Researcher: How does a binder grip a surface where hydrophobic side chains and exposed strand backbone lie among charged residues? That is the problem at this site on a bacterial protein of the glyoxalase/bleomycin resistance protein/dioxygenase superfamily.

The target sequence is: MTDTPLFNRLDHIAIVVRDTDHALAFYRDQLGLPVVLSEEIPSGNVRLTHLDMGNVHLQLVQPLTDDHPLNAHLAQHGEGLHHLCFQTNDVAESLAELPTRGMRAKSETPHDAPRGRKAGFIDPETTRGVVWEMTGPM

The starting nanobody sequence is: EVQLVESGGGLVQAGGSLRLSCAASGSSFSILAMGWYRQAPGKQRVVVASIEINGITYYSNSVKGRFTISRDNAKNTVYLQMNSLKPEDTAVYYCWLVTESGRRYWGQGTQVTVSS

Computed backbone of the complex, before any changes:
Amino acid sequence: MTDTPLFNRLDHIAIVVRDTDHALAFYRDQLGLPVVLSEEIPSGNVRLTHLDMGNVHLQLVQPLTDDHPLNAHLAQHGEGLHHLCFQTNDVAESLAELPTRGMRAKSETPHDAPRGRKAGFIDPETTRGVVWEMTGPM
Amino acid sequence: EVQLVESGGGLVQAGGSLRLSCAASGSSFSILAMGWYRQAPGKQRVVVASIEINGITYYSNSVKGRFTISRDNAKNTVYLQMNSLKPEDTAVYYCWLVTESGRRYWGQGTQVTVSS
């Protein structure tokens, strides 16, 4: 048993959007949230845009291809909340730790995140239906 | 600890220009982004512009084409060039900085007043 909480610090709350620039009229201009990064992630075919909320980032996720899996989410649910992401120092290590805590990774291999970071999803079947991601420098 | 000092505010006639500066100083920190908010009396604070450490810029729709944010690589300083100023630009302008670790810092603000 580890004494350290796996879900320690929230990095972002992700929102799936159809078009980032259109969504920014609401999130940046009406809600008053400044953009602190925006990056296309070629390996994931998404544009990720972070807005600062003071204690957490709001992340806009735009799929960039017509065959992107997030288009199914958009078709079924529309734009809106998709996942929560916590910070970790080592994504691969944290994914490997999940079984000792009664969870499993959605994929064994981390994927690319902004600023050269890594990320990985936890299988929501093992987290009571909530989609959790983790992110970190490696 | 990070300290932010704004300067360059003042009174200007509509159609005029001002250049705001904000210098960051203090303990070692890794900048993610810097930017400007503004707040008119009795109003909510609104986003004006931001700039990432790598130079990418963002603007609110109300200032696009009139304001330019820039950064001096050597001085940890951000600038806001404000052209074609309008009375509705009258506000206190606050510099802010967000670190890679997620900490946010604010300046004390500089008054900009645009008269007709």

Modeller: Every structure and every effect on binding here is computed, not measured. Numbering runs sequentially along each chain and follows no antibody scheme. Each trial modifies the best design so far, the incumbent, and is judged against it.

Researcher: In the binder's CDR1, Ala33 rests against target Val36. What does A33V do?

Modeller: It is expected to hurt, and the variant has no reliable bound arrangement. I infer that the space against Val36 is too tight for a branched side chain.

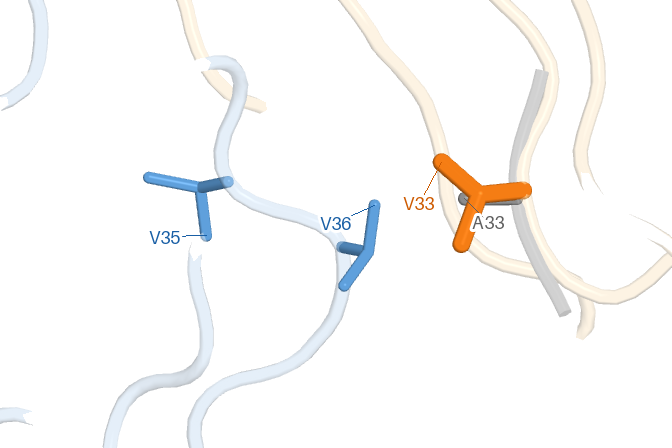
A33V overlaid on the earlier pose near target Val35 and Val36, with the old side chain gray, the new one orange and target residues blue. Each close-up shows one of several predicted models, with close polar atoms joined by dashes; a bond that most other predictions lack is treated as absent in the text.

Researcher: Arg104, in CDR3, forms a salt bridge with target Asp52. What about R104G?

Modeller: Predicted affinity is lower, and the binder cannot be placed with confidence. Glycine removes the positive charge and loosens the backbone, either of which could matter.

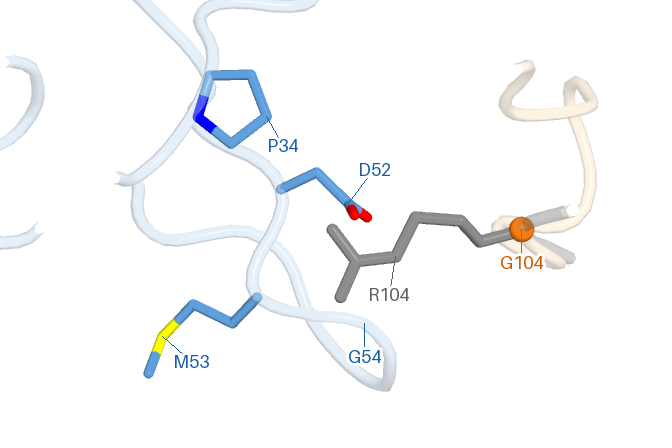
R104G overlaid on the earlier pose near target Pro34 and Asp52.

Researcher: And R104Q, which offers Asp52 a polar amide in place of that arginine?

Modeller: That is also a predicted loss, again without a dependable pose. Glutamine can donate hydrogen bonds but is neutral, suggesting that the charge itself counts.

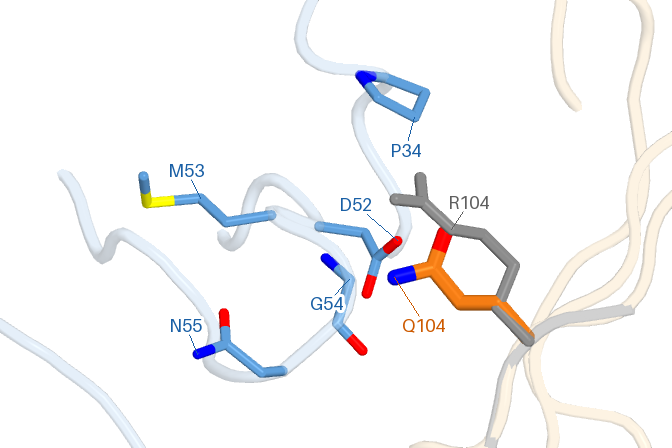
R104Q overlaid on the earlier pose near target Asp52 and Asn55.

Researcher: Tyr59, in CDR2, hydrogen-bonds through its backbone to target Arg28. How does Y59I fare?

Modeller: The variant is less likely to bind, by the model, so the starting design stays. Its placement is uncertain. A backbone bond needs no particular side chain, but beta-branched isoleucine may support the local fold less well than an aromatic ring.

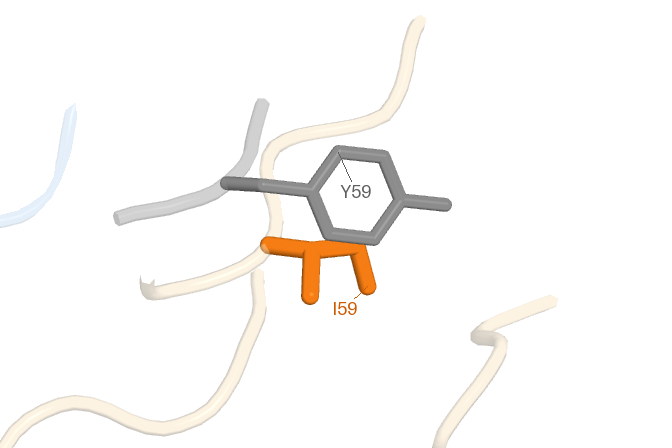
Y59I, with no target residue close enough to be drawn.

Researcher: Ile56, also in CDR2, has no consistent contact with the target. What happens with I56K?

Modeller: There is a large predicted gain, and this becomes the incumbent. Lys56 hydrogen-bonds to the backbone of target Ser38, while binder Val98 now meets target Val36. Trading an idle hydrophobic group for a long hydrogen-bond donor probably helps secure CDR2 to that strand.

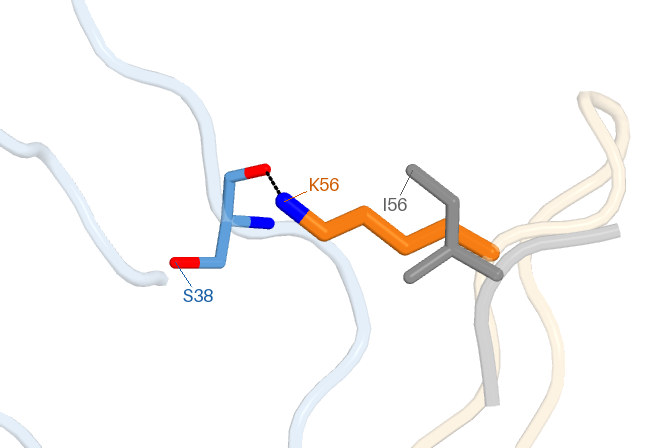
I56K beside target Ser38.

Researcher: Gly102, in CDR3, only grazes target Arg9, Asp52 and Gly54. What does G102H bring?

Modeller: It is predicted to be helpful and is carried forward. His102 lies against target Asp11 and His57, and hydrogen-bonds to the latter. It appears to fill a polar patch that glycine leaves vacant.

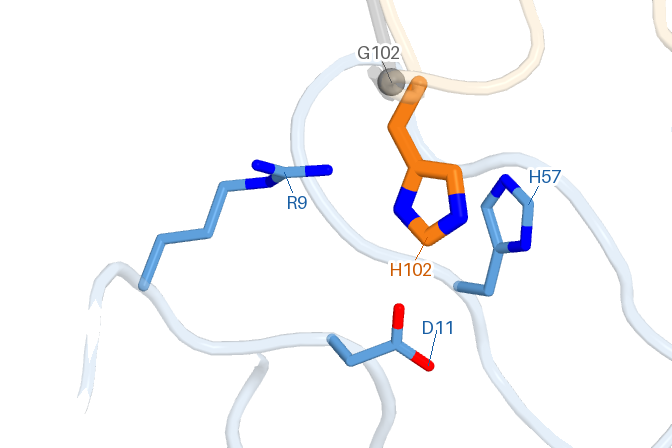
G102H with target Arg9, Asp11 and His57.

Researcher: Its neighbour Ser101 makes only glancing contact with target Arg9 in this incumbent. What about S101N?

Modeller: Predicted affinity is about the same, so serine stays. Asparagine engages Arg9 just as faintly, which probably explains the indifference.

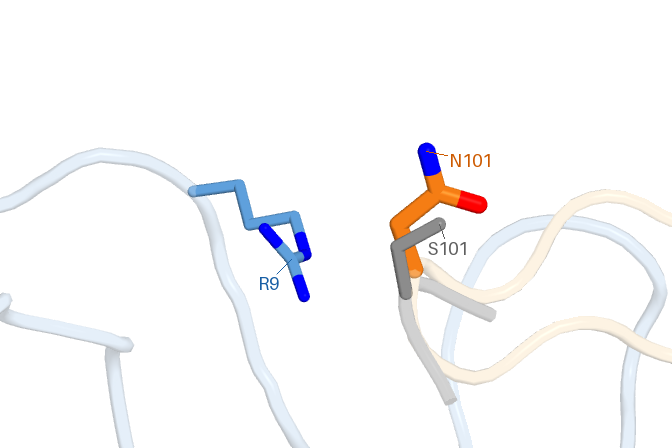
S101N beside target Arg9.

Researcher: Back at binder Tyr59, with its backbone bond to Arg28, what does Y59F do?

Modeller: It is predicted to be harmless, though it does not displace the incumbent. The backbone bond persists. Set beside the isoleucine result, this suggests that the ring matters and the hydroxyl is dispensable.

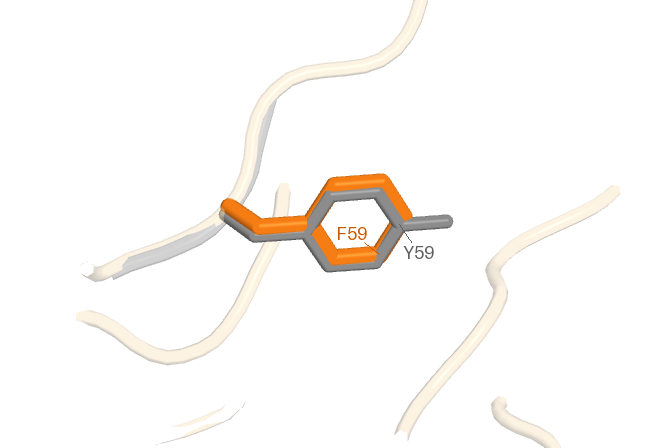
Y59F, with no target residue near enough to appear.

Researcher: Tyr58, in CDR2, lies against target Val35 and Ser38 and hydrogen-bonds to the Ser38 backbone. How does Y58H compare?

Modeller: The model sees little change in binding, and the incumbent stands. His58 keeps the Val35 contact but lets go of Ser38, while binder Asn61 gains packing against target Asp29. These changes may offset each other.

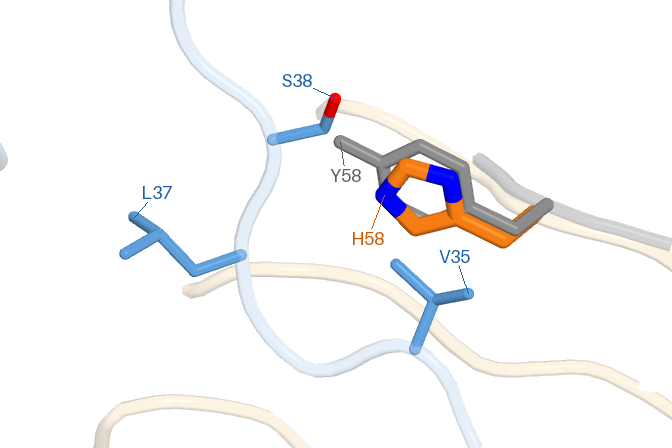
Y58H with target Val35, Leu37 and Ser38.

Researcher: Binder Arg104 now presses against Asp52 as well as pairing with its charge. What follows from R104Y?

Modeller: A large predicted loss. Tyrosine scarcely reaches Asp52, and binder Leu32 loses its contact with target Arg115. As with glycine and glutamine, the missing charge is the likely cause, and bulk seems no substitute.

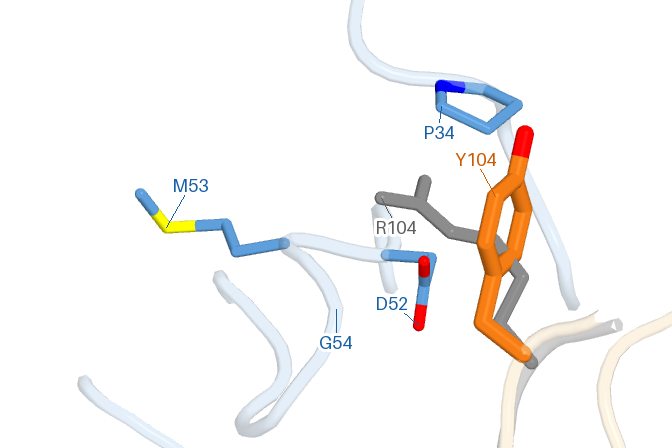
R104Y with target Pro34, Asp52, Met53 and Gly54.

Researcher: What if binder Ser101, on the fringe of Arg9, takes a positive charge through S101K?

Modeller: That is expected neither to help nor to hurt, and it is not kept. Lysine also just brushes Arg9, so this side chain seems peripheral.

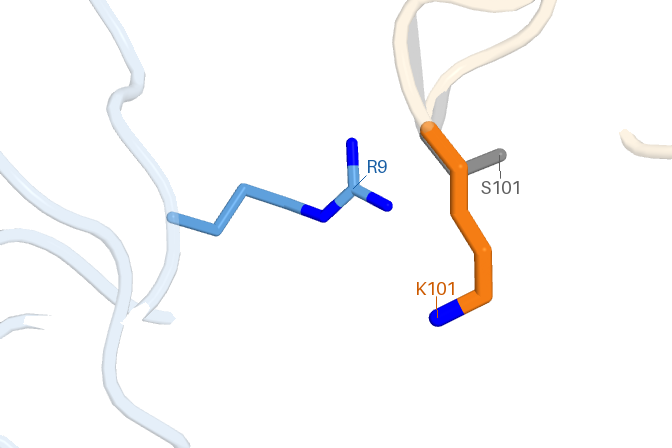
S101K beside target Arg9.

Researcher: And Y58R, replacing the binder tyrosine that contacts Val35 and Ser38?

Modeller: Predicted affinity is far lower, and no trustworthy pose emerges. Since tyrosine and histidine both serve, I infer that the surface at Val35 suits a flat ring better than a long, charged chain.

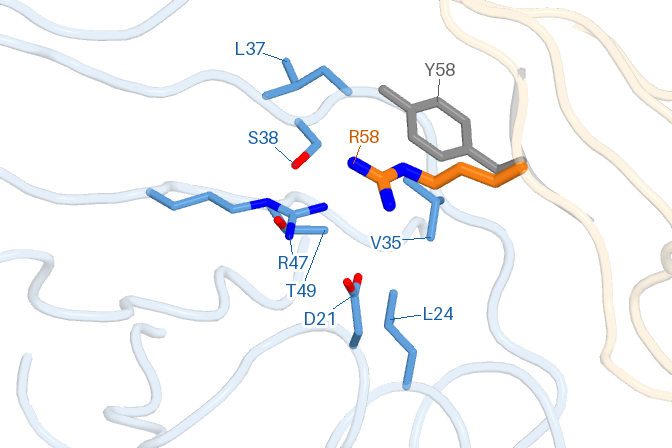
Y58R overlaid on the earlier pose near target residues including Val35, Ser38 and Arg47.

Researcher: Consider Y58H, Y59F and H102K together. Beforehand, binder Tyr58 contacts Val35 and Ser38, Tyr59 bonds to Arg28, and His102 meets Asp11 and His57.

Modeller: The combination is expected to help, and all three replacements enter the incumbent. His58 retains Val35 alone, and Phe59 keeps the backbone bond. Lys102 forms a salt bridge with target Asp11 and lies along Asn55, Val56 and His57. Binder Arg104 loses its packing against Asp52 but keeps the salt bridge. The two ring replacements are each neutral alone, which points to the new charge pair, although H102K is not tried by itself.

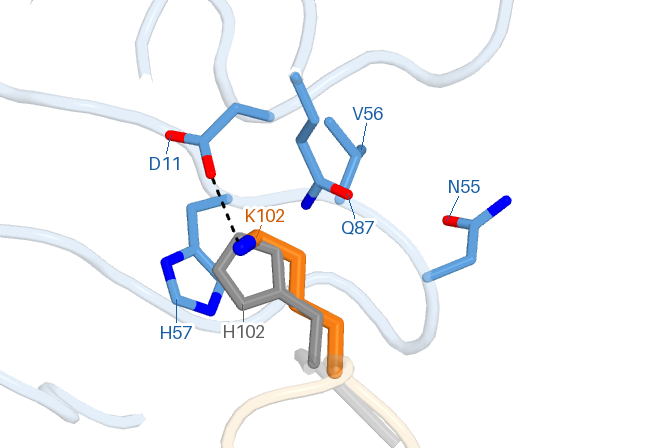
H102K with target Asp11, Asn55, Val56 and His57.

Researcher: What about K56N, K102T and R104K together? Binder Lys56 bonds to the Ser38 backbone, while Lys102 and Arg104 pair with Asp11 and Asp52, respectively.

Modeller: That set is predicted to be harmful and is dropped. Asn56 hardly reaches Ser38. Thr102 touches His57 and bonds to the Asn55 backbone but loses Asp11, whereas Lys104 preserves the Asp52 salt bridge. The shorter, neutral residues at 56 and 102 are plausible causes, but the effects cannot be separated.

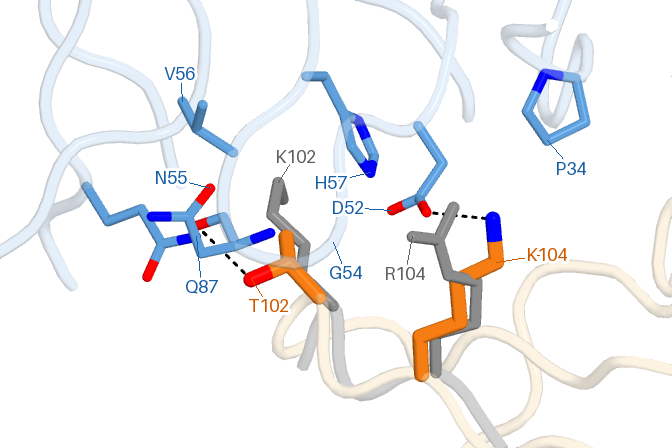
K102T and R104K with target residues including Asp52, Asn55 and His57.

Researcher: Binder Ala33 still sits against Val36. What does A33G do?

Modeller: By the model, binding becomes less likely. Glycine makes no lasting target contact. With valine also disfavored, a methyl group looks like the size that fits.

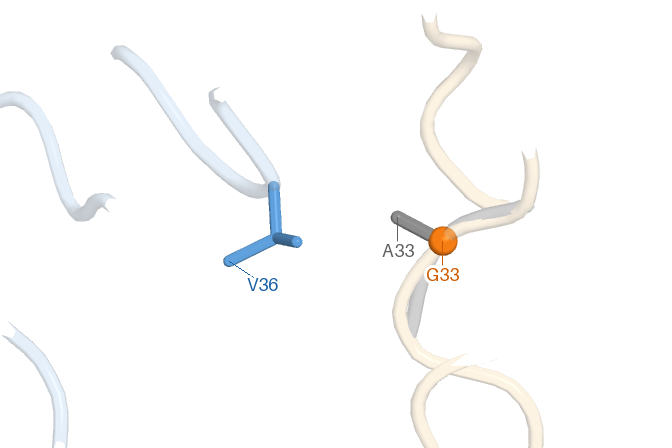
A33G beside target Val36.

Researcher: Take E52K, H58Y and K102F. The binder's Glu52, in CDR2, lies against target Val36 and Leu37 and bonds to the Ser38 backbone. His58 touches Val35, and Lys102 occupies the patch around Asp11.

Modeller: Together they are expected to hurt badly, and the pose is too uncertain to read contacts from. Reversing the charge at 52 or removing it at 102 could be responsible. Tyrosine at 58 is less suspect, since earlier incumbents carry it.

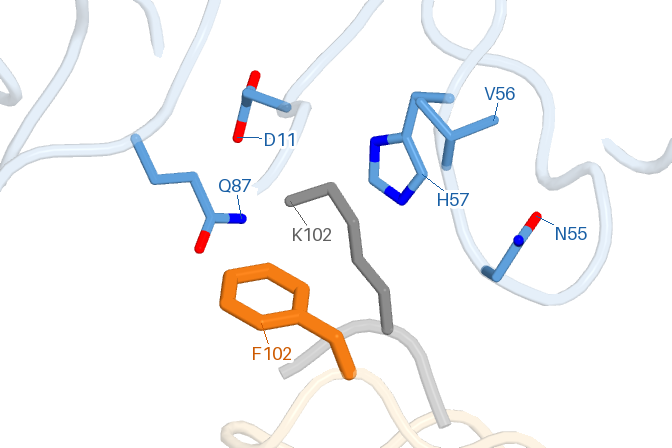
K102F overlaid on the earlier pose near target Asp11, Asn55, Val56 and His57.

Researcher: And E52N alone, replacing that same glutamate along Val36, Leu37 and Ser38?

Modeller: Predicted affinity is much lower, so glutamate stays. Asn52 only skims Val36 and Leu37 and lacks the Ser38 bond, and binder Asn61 loses a hydrogen bond to target Asp29. Asparagine is probably too short to span the strand, though the lost charge may also contribute.

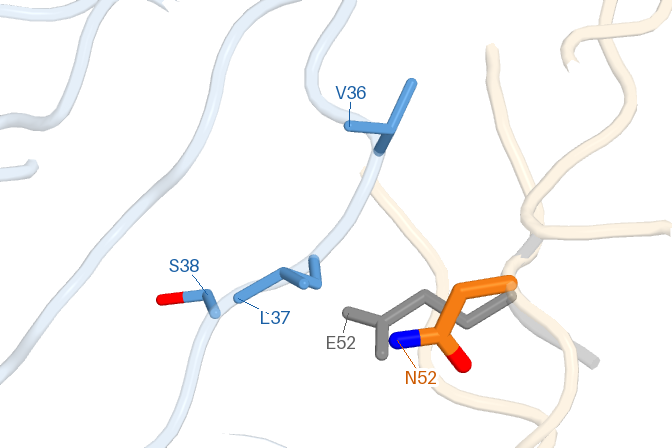
E52N with target Val36, Leu37 and Ser38.

Researcher: Which design is best overall?

Modeller: The one carrying I56K, Y58H, Y59F and G102K relative to the start. Its predicted affinity is far higher than the starting design's, and its interface is modelled with confidence.

Its sequence is: EVQLVESGGGLVQAGGSLRLSCAASGSSFSILAMGWYRQAPGKQRVVVASIEINGKTHFSNSVKGRFTISRDNAKNTVYLQMNSLKPEDTAVYYCWLVTESKRRYWGQGTQVTVSS

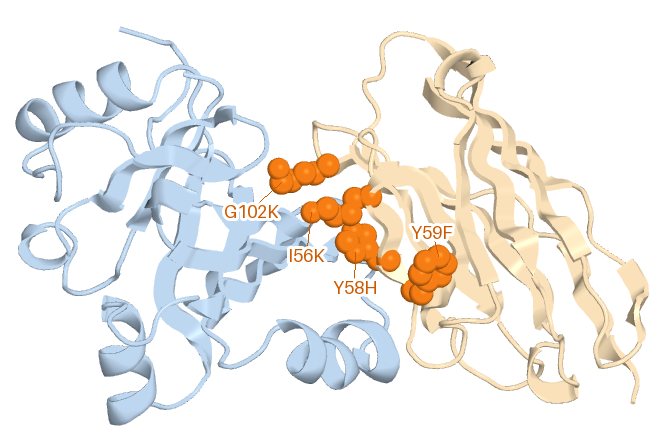
The final complex, with the target pale blue, the binder pale orange and side chains that differ from the start as orange spheres.

Researcher: What does this target want from a binder?

Modeller: The predictions favor a close hydrophobic fit flanked by polar anchors. Binder Leu32, Ala33, Tyr37, Val47, Trp96 and Val98 cover the patch around target Pro34 and Val36. Binder Ser50 bonds to the Val35 backbone, Asn61 bonds to Arg28 and Asp29, and Glu100 pairs with Arg115. Of these binder positions only 33 is varied, and there alanine is preferred.

Along the target strand, the predictions favor side chains long enough to reach the Ser38 backbone, namely Glu52 and Lys56, with aromatic rings at binder positions 58 and 59. In CDR3, they favor positive charges at 102 and 104, facing target Asp11 and Asp52, while 101 tolerates the polar replacements tried. They argue against enlarging or removing the methyl at 33, shortening Glu52 to asparagine, putting arginine at 58 or isoleucine at 59, and leaving 104 uncharged.